Substitutions in an antibody Fv against phenol hydroxylase P2 protein

The target is phenol hydroxylase P2 protein from Candidatus Kryptonia, or possibly one domain of it: MVAVETKRERFVSVDLQKTEEGYNVLRAILKDNPDAKVDEFPGYYKVKHSNKLTIKRETVESFMGRPWDTQEFNLVIISYSGNFAEWDDEKIVIQWDTHM

The starting Fv, with VH and VL each numbered sequentially: VH: EVQLVESGGGLVKPGGSLRLSCAASGFTFSSYNMHWVRQTPEKRLEWVATIFKNGSYKYFPDSVKGRFTISRDNAKNSLYLQMNSLRAEDTAVYYCARYKFAPKIPGARYYDVWGQGTTVTVSS VL: DIVMTQTPLSLSVTPGQPASISCKSSQRLASLDGNSLLNWYLQKPGQSPQLLIYYASNRASGVPDRFSGSGSGTDFTLKISRVEAEDVGVYYCMQYLKLPYTFGGGTKVEIK

Predicted structure:
Amino acid sequence: MVAVETKRERFVSVDLQKTEEGYNVLRAILKDNPDAKVDEFPGYYKVKHSNKLTIKRETVESFMGRPWDTQEFNLVIISYSGNFAEWDDEKIVIQWDTHM
Amino acid sequence: EVQLVESGGGLVKPGGSLRLSCAASGFTFSSYNMHWVRQTPEKRLEWVATIFKNGSYKYFPDSVKGRFTISRDNAKNSLYLQMNSLRAEDTAVYYCARYKFAPKIPGARYYDVWGQGTTVTVSS
Amino acid sequence: DIVMTQTPLSLSVTPGQPASISCKSSQRLASLDGNSLLNWYLQKPGQSPQLLIYYASNRASGVPDRFSGSGSGTDFTLKISRVEAEDVGVYYCMQYLKLPYTFGGGTKVEIK
Repeated sequence: MVAVETKRERFVSVDLQKTEEGYNVLRAILKDNPDAKVDEFPGYYKVKHSNKLTIKRETVESFMGRPWDTQEFNLVIISYSGNFAEWDDEKIVIQWDTHM
Repeated sequence: EVQLVESGGGLVKPGGSLRLSCAASGFTFSSYNMHWVRQTPEKRLEWVATIFKNGSYKYFPDSVKGRFTISRDNAKNSLYLQMNSLRAEDTAVYYCARYKFAPKIPGARYYDVWGQGTTVTVSS
Repeated sequence: DIVMTQTPLSLSVTPGQPASISCKSSQRLASLDGNSLLNWYLQKPGQSPQLLIYYASNRASGVPDRFSGSGSGTDFTLKISRVEAEDVGVYYCMQYLKLPYTFGGGTKVEIK
């Protein structure tokens, strides 16, 4: 795991299992985050964005073809970089915190 | 004081229909997702339906999908469950429940308020 | 579906004695941050269910400290350090990790 530095170009990322469910979540992320980049590794997909990643329940369900609770994200994720700014019934948002 | 009061239960023959109501008071109803949970005569609890706070998403288990419909009227602080094509196995006490989502990440989710329940009996 | 199995089905407890209820899930209920997506509810006689424990171990508001929850992964336990008459009822565990949300079959706690 590469340590994220404090520079302005710190990426957020999620690593997804190479399962049917993980692939459908990947497709949903790419649809809702058009600037996201994907690196494919032997055991997982790494999805990166320079700002934030949004995972929308509706979009995941469109690819799953079935209801999907956002808590089911725990079943496909291997690791991540960033903070979960939101994780409610409608969406998950991963981004680095702003200072207060 | 936060309250949920169910009504509309009764005796119905298989294949029949019933509409349950849940009147909410003492809180901002439109801010909460709402669920129906039923308790069978064997005292098993079963999740039956979910509706999001703005009415946008509705979810059901396979056992009732296609037969039950959930709706809400936020202006009247009311939640509804339309039950069609009723079967003997739908016999239960039906509770409406407020589904609270704590804002911490990841959020805790739980039924923090339940109504008193309304009894539905499906029998020939 | 995630199956939730509670044991025992019933307990008869002398007042003041401890009680322990087991809940086992057919798959892990852990979230990324280590919390377990499992709640405990109590249904007292003639009443609706009420929240007792959330995240496997956190007491809901107003719940006495004689109630404690523990466990992780697939194995969870609810303990009552000293059972009182008001603790009589049916205890249910519930998972909310995956649709459909499912409850354990219940454990009835009685005095005597």

All structures and binding effects here are computed rather than measured, and the predictions may be mistaken.

The first candidate carries VH I105E in CDR-H3, where the isoleucine rests against target Phe84. Computed binding is about the same, so the starting design remains the incumbent. The glutamate finds no lasting partner, while VH Arg109 gains a hydrogen bond to the backbone of target Trp87. Either the hydrophobic contact is worth little or the new bond makes up for it.

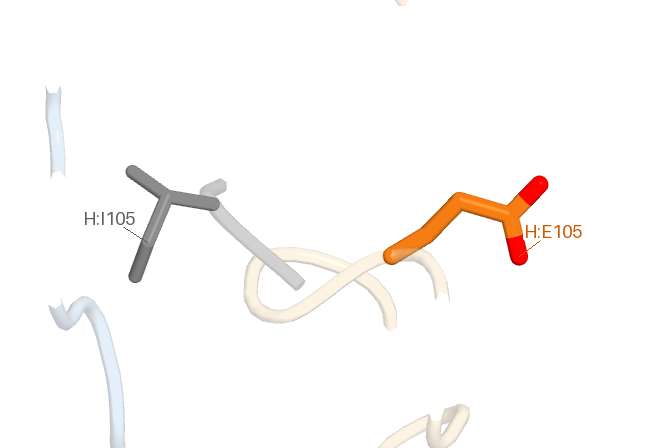
VH I105E, with the old binder laid onto the new pose, the old side chain gray and the new one orange; target residues, blue in close-ups, are too distant to be drawn here. The close-ups each come from a single predicted structure, whose polar contacts are dashed; a bond that most other predictions lack is treated as absent in the text.

Next is VH N33D in CDR-H1, replacing an asparagine that hydrogen-bonds to target Asp89. The substitution is predicted to impair binding severely and is dropped. The model cannot place this Fv reliably, so there are no new contacts to read. The likely trouble is that an amide able to donate a hydrogen bond becomes a carboxylate, which would repel Asp89 and its acidic neighbors in that target loop.

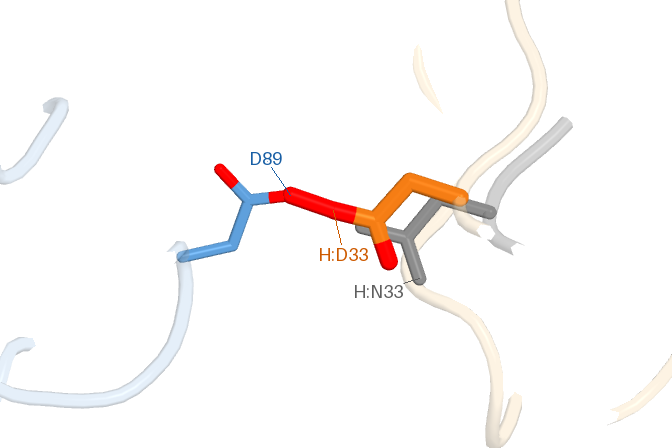
VH N33D beside target Asp89.

VL L32F enlarges a CDR-L1 leucine that sits among target Ile77, Tyr80, Phe84 and Trp87, with its backbone hydrogen-bonded to target Asn74. The prediction is essentially a tie, and leucine stays. Phenylalanine keeps the backbone bond and the aromatic neighbors but loses Ile77, and VH Arg109 picks up a bond to the Trp87 backbone. This hydrophobic patch seems to accept a ring without rewarding it.

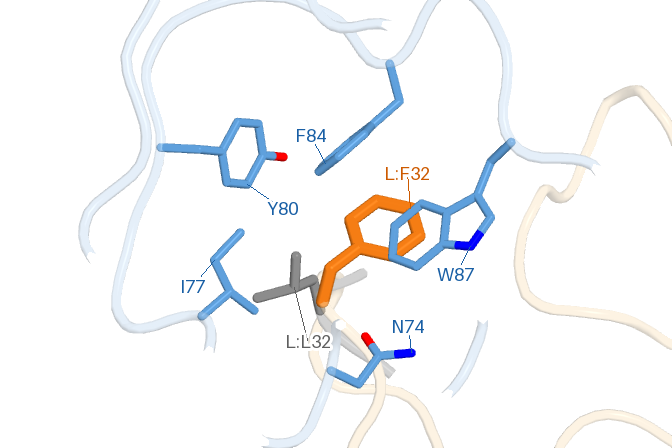
VL L32F with target Asn74, Ile77, Tyr80, Phe84 and Trp87.

In CDR-H3, VH P106N replaces a proline lying against target Trp87. By the model, this candidate is about as likely to bind as the incumbent, which is retained. The asparagine still touches Trp87, and its backbone hydrogen-bonds to target Gln71. That bond may offset the loss of proline's rigidity.

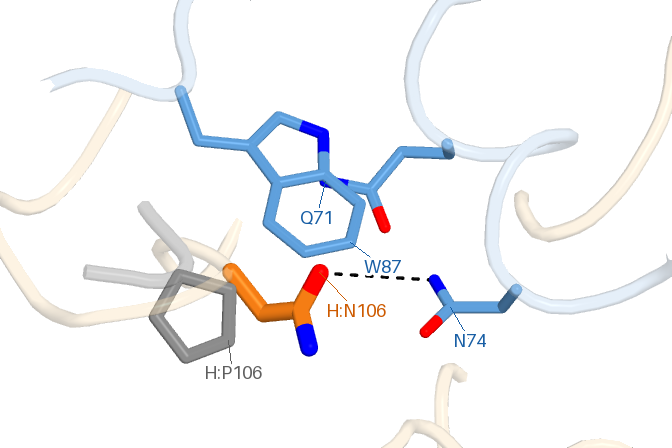
VH P106N with target Gln71, Asn74 and Trp87.

VL L97I moves the branch point of a CDR-L3 side chain that contacts target Leu75. Computed binding goes up, and this candidate becomes the incumbent. The isoleucine touches target Asn74 as well as Leu75, and its backbone hydrogen-bonds to the backbone of target Glu72. Branching nearer the main chain may settle the loop against this helical stretch, apparently outweighing a new approach of VL Lys98 to the similarly charged target Arg66.

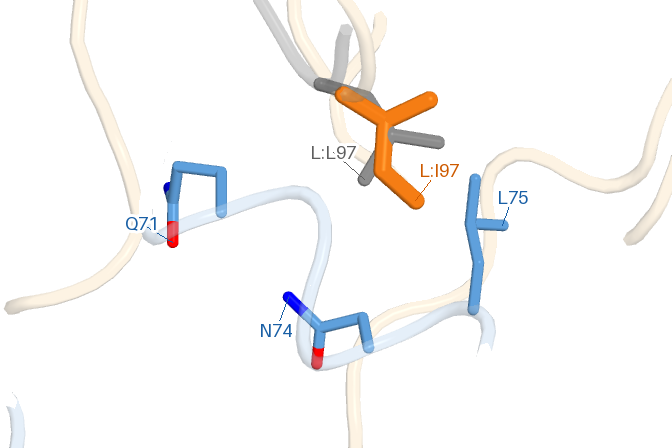
VL L97I with target Gln71, Asn74 and Leu75.

VH A102G removes the methyl group from a CDR-H3 alanine that has no persistent contact with the target. The substitution is computed to be favorable and is carried forward with VL L97I. Glycine makes no lasting contact either, but its neighbors change. Relative to the previous incumbent, VH Ile105 gains packing against target Phe84 and Glu86, and VH Pro106 against target Trp87, while the VH Gly107 backbone loses a hydrogen bond to target Gln71. The effect is probably indirect, with glycine's backbone freedom letting the loop lie closer along the target strand.

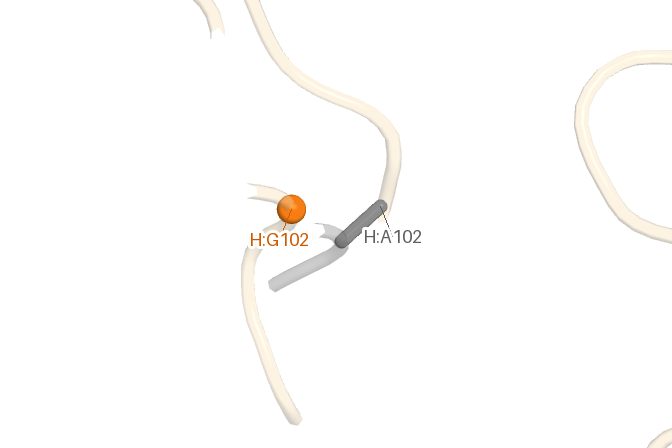
VH A102G, with no target residue near enough to be drawn.

The next candidate combines VH F101L in CDR-H3 with VL A30S in CDR-L1. The phenylalanine lies against target Asp88 and Asp89, and the alanine only grazes target Asn74. The pair comes out ahead in the prediction, and both substitutions join the incumbent. The leucine keeps the Asp88 contact but not Asp89, the serine still just brushes Asn74, and VL Leu32 loses a contact with target Phe73. These contacts do not explain the gain, and neither substitution can be credited alone.

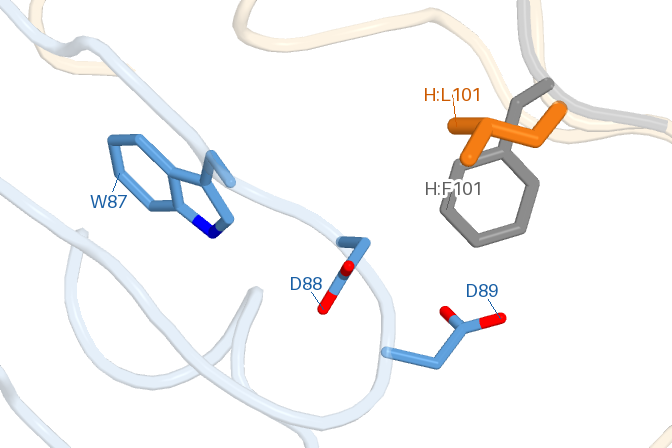
VH F101L with target Trp87, Asp88 and Asp89.

VH I105N puts an amide in place of the isoleucine, which now lies along target Phe84, Ala85 and Glu86. Computed binding holds roughly level, and the incumbent stands. The asparagine touches Phe84 and Glu86 and hydrogen-bonds to the target backbone at Ala85 and Trp87. Polar bonds may be trading evenly for hydrophobic packing, though the earlier tie with glutamate suggests that the position is simply tolerant.

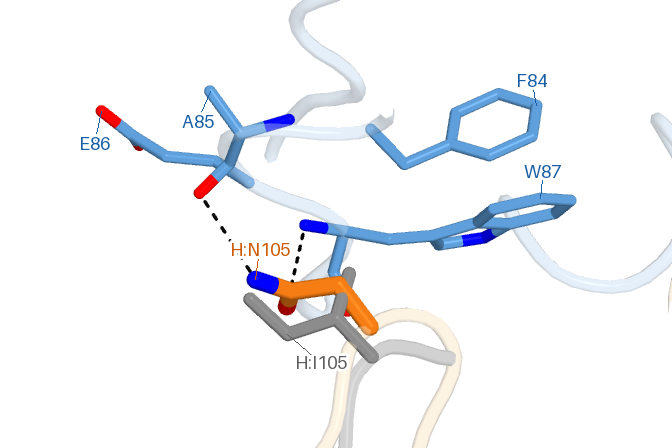
VH I105N with target Phe84, Ala85, Glu86 and Trp87.

VH R109S and VL R28W are tried together. The CDR-H3 arginine forms a salt bridge with target Asp89 and leans on target Gln71, while the CDR-L1 arginine hydrogen-bonds to the backbone of target Asn74 and touches target Leu75. This candidate is far less likely to bind, by the model, and neither substitution is kept. No dependable bound arrangement emerges. Removing positive charge from an Fv facing an acidic surface is a plausible cause, but the loss cannot be assigned to either position.

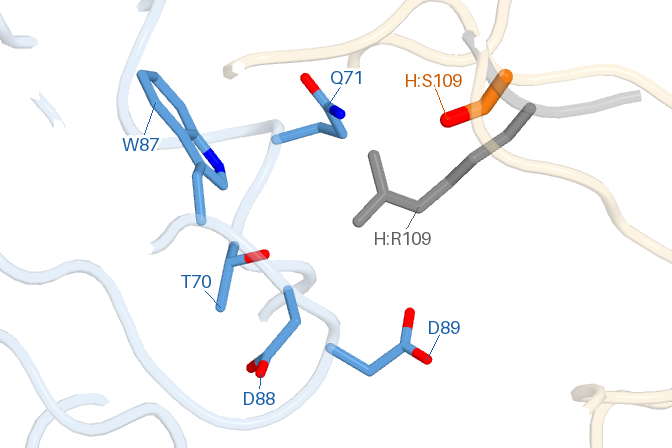
VH R109S with target Thr70, Gln71, Trp87, Asp88 and Asp89.

In CDR-H2, VH F52D replaces a ring that contacts target Arg57, Asp89 and Glu90. The prediction shows little change, and phenylalanine stays. The aspartate gives up that packing and sits near the negative charge of Glu90. Elsewhere, VH Tyr57 loses its hydrogen bond to target Glu58, and VL Lys98 is no longer close to target Arg66. Relief of that repulsion might compensate in part, but the contacts do not readily account for a tie.

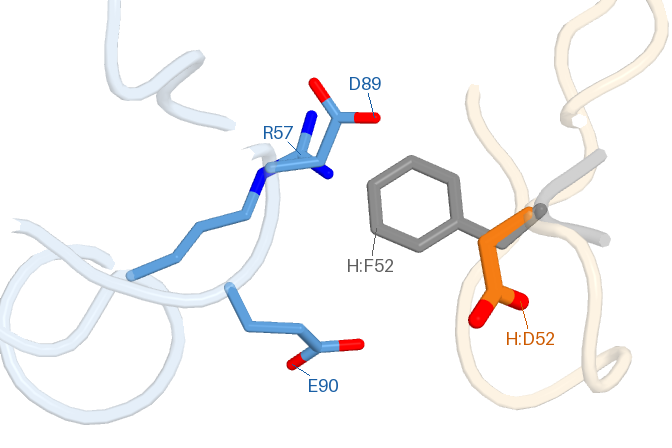
VH F52D with target Arg57, Asp89 and Glu90.

VL K98E reverses the charge of the CDR-L3 lysine, which lies near target Arg66 and rests against target Glu72 and Leu75. Computed binding goes down sharply, and the incumbent is unchanged. The modelled complex is too uncertain to show new contacts. Although glutamate could in principle pair with Arg66, it would also sit beside Glu72 on a broadly acidic face, and that repulsion probably matters more.

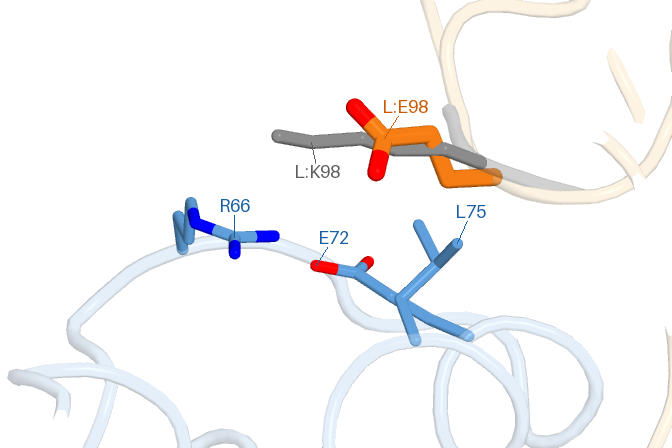
VL K98E, with the variant laid onto the earlier design's pose, beside target Arg66, Glu72 and Leu75.

Another candidate pairs VH P106Y with VH R109A. The proline contacts target Trp87, and the arginine holds the salt bridge to target Asp89 while touching target Gln71. It comes out far behind in the prediction and is set aside. The tyrosine hydrogen-bonds to target Tyr80 and meets Phe84 and Trp87, whereas the alanine has no stable partner. The missing salt bridge is a natural suspect, although this pair does not separate it from any cost of the bulky tyrosine.

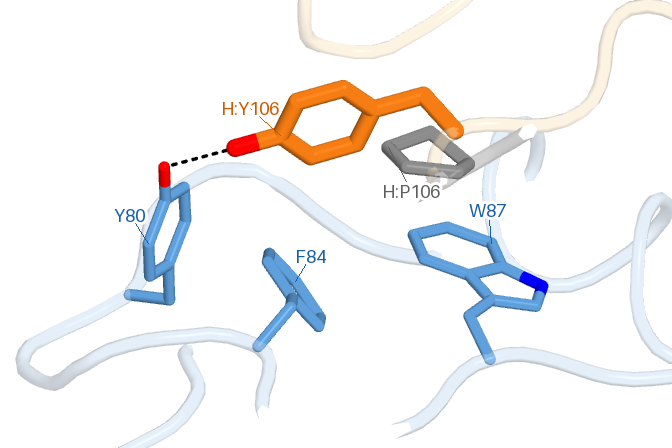
VH P106Y with target Tyr80, Phe84 and Trp87.

VL I97L restores the starting leucine, replacing the isoleucine that touches target Asn74 and Leu75 and bonds backbone to backbone with target Glu72. The reversal is computed to be unfavorable, so isoleucine stays. Leucine retains Leu75 but loses Asn74 and the backbone bond, and VL Lys98 is no longer near target Arg66. This mirrors the earlier result and supports the inference that isoleucine helps by positioning the loop backbone.

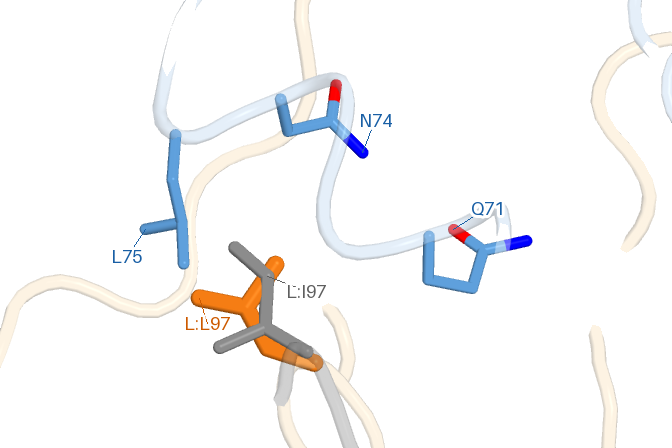
VL I97L with target Gln71, Asn74 and Leu75.

VH P106T exchanges the proline on target Trp87 for a small, branched, polar residue. It is predicted to impair binding and is not adopted. Threonine still contacts Trp87, but VL Tyr96 loses its packing against target Gln71. Threonine may give up proline's hold on the loop shape without supplying the backbone bond to Gln71 that asparagine makes.

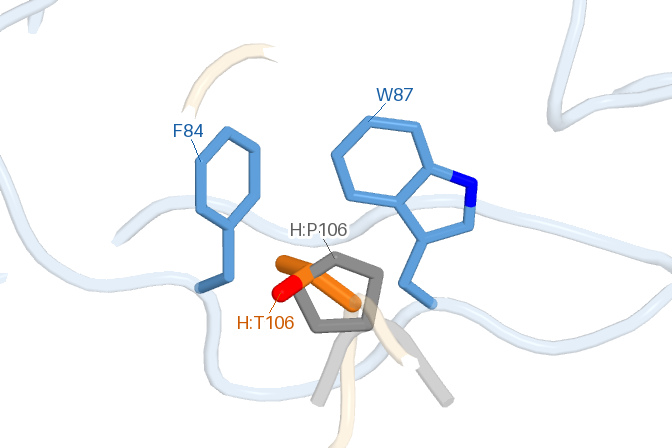
VH P106T with target Phe84 and Trp87.

VH R109H changes just the arginine that pairs with target Asp89 and leans on target Gln71. Computed binding goes down steeply, and the incumbent is kept. Histidine preserves the Gln71 contact but forms no salt bridge, presumably because it is shorter and mostly uncharged. This isolates the position and points to the charge pair as the important interaction, consistent with the candidates carrying serine or alanine here.

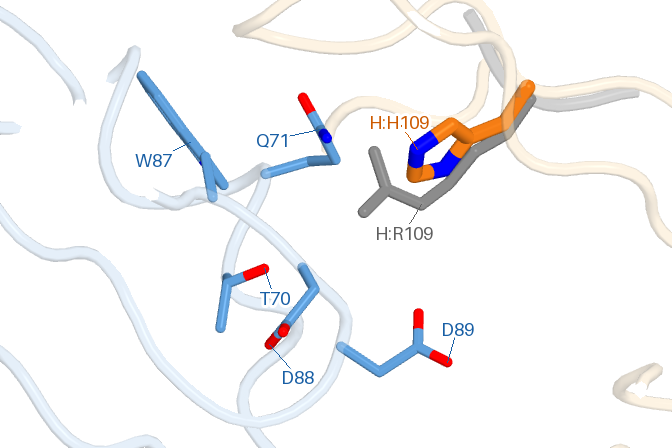
VH R109H with target Thr70, Gln71, Trp87, Asp88 and Asp89.

The best design overall carries VH F101L, VH A102G, VL A30S and VL L97I. It comes out far ahead of the starting Fv in the prediction, and its interface is modelled with confidence.

Its sequence: VH: EVQLVESGGGLVKPGGSLRLSCAASGFTFSSYNMHWVRQTPEKRLEWVATIFKNGSYKYFPDSVKGRFTISRDNAKNSLYLQMNSLRAEDTAVYYCARYKLGPKIPGARYYDVWGQGTTVTVSS VL: DIVMTQTPLSLSVTPGQPASISCKSSQRLSSLDGNSLLNWYLQKPGQSPQLLIYYASNRASGVPDRFSGSGSGTDFTLKISRVEAEDVGVYYCMQYIKLPYTFGGGTKVEIK

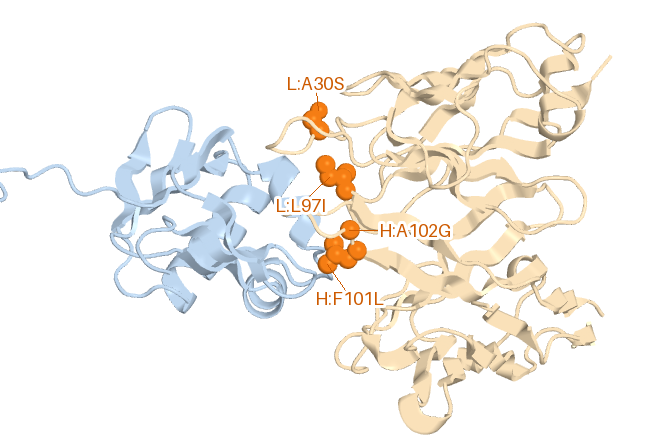
The whole final complex, with the target pale blue, the binder pale orange and the side chains that differ from the start as orange spheres.

The predictions favor, above all, a binder that complements the target's acidic loop around Asp89, with a long, positive arginine at VH 109 and a neutral hydrogen-bond donor, asparagine, at VH 33. Along the target's Glu72 to Leu75 stretch, they favor isoleucine over leucine at VL 97 and lysine over glutamate at VL 98, despite nearby target Arg66. In CDR-H3 they favor glycine at VH 102, apparently for loop shape, and proline or asparagine over threonine at VH 106, against target Trp87. VH Leu101 and VL Ser30 are supported only as a pair.

The target's aromatic patch of Tyr80, Phe84 and Trp87 takes leucine or phenylalanine at VL 32 about equally in the model, and VH 52 and VH 105 tolerate the polar residues tried. VH Tyr57, VH Tyr59 and VL Tyr101 hydrogen-bond to target Glu58, Glu61 and Asp69 respectively, but their importance is untested. The changes most strongly disfavored by the predictions are an acidic side chain at VH 33 or VL 98 and the loss of VH Arg109.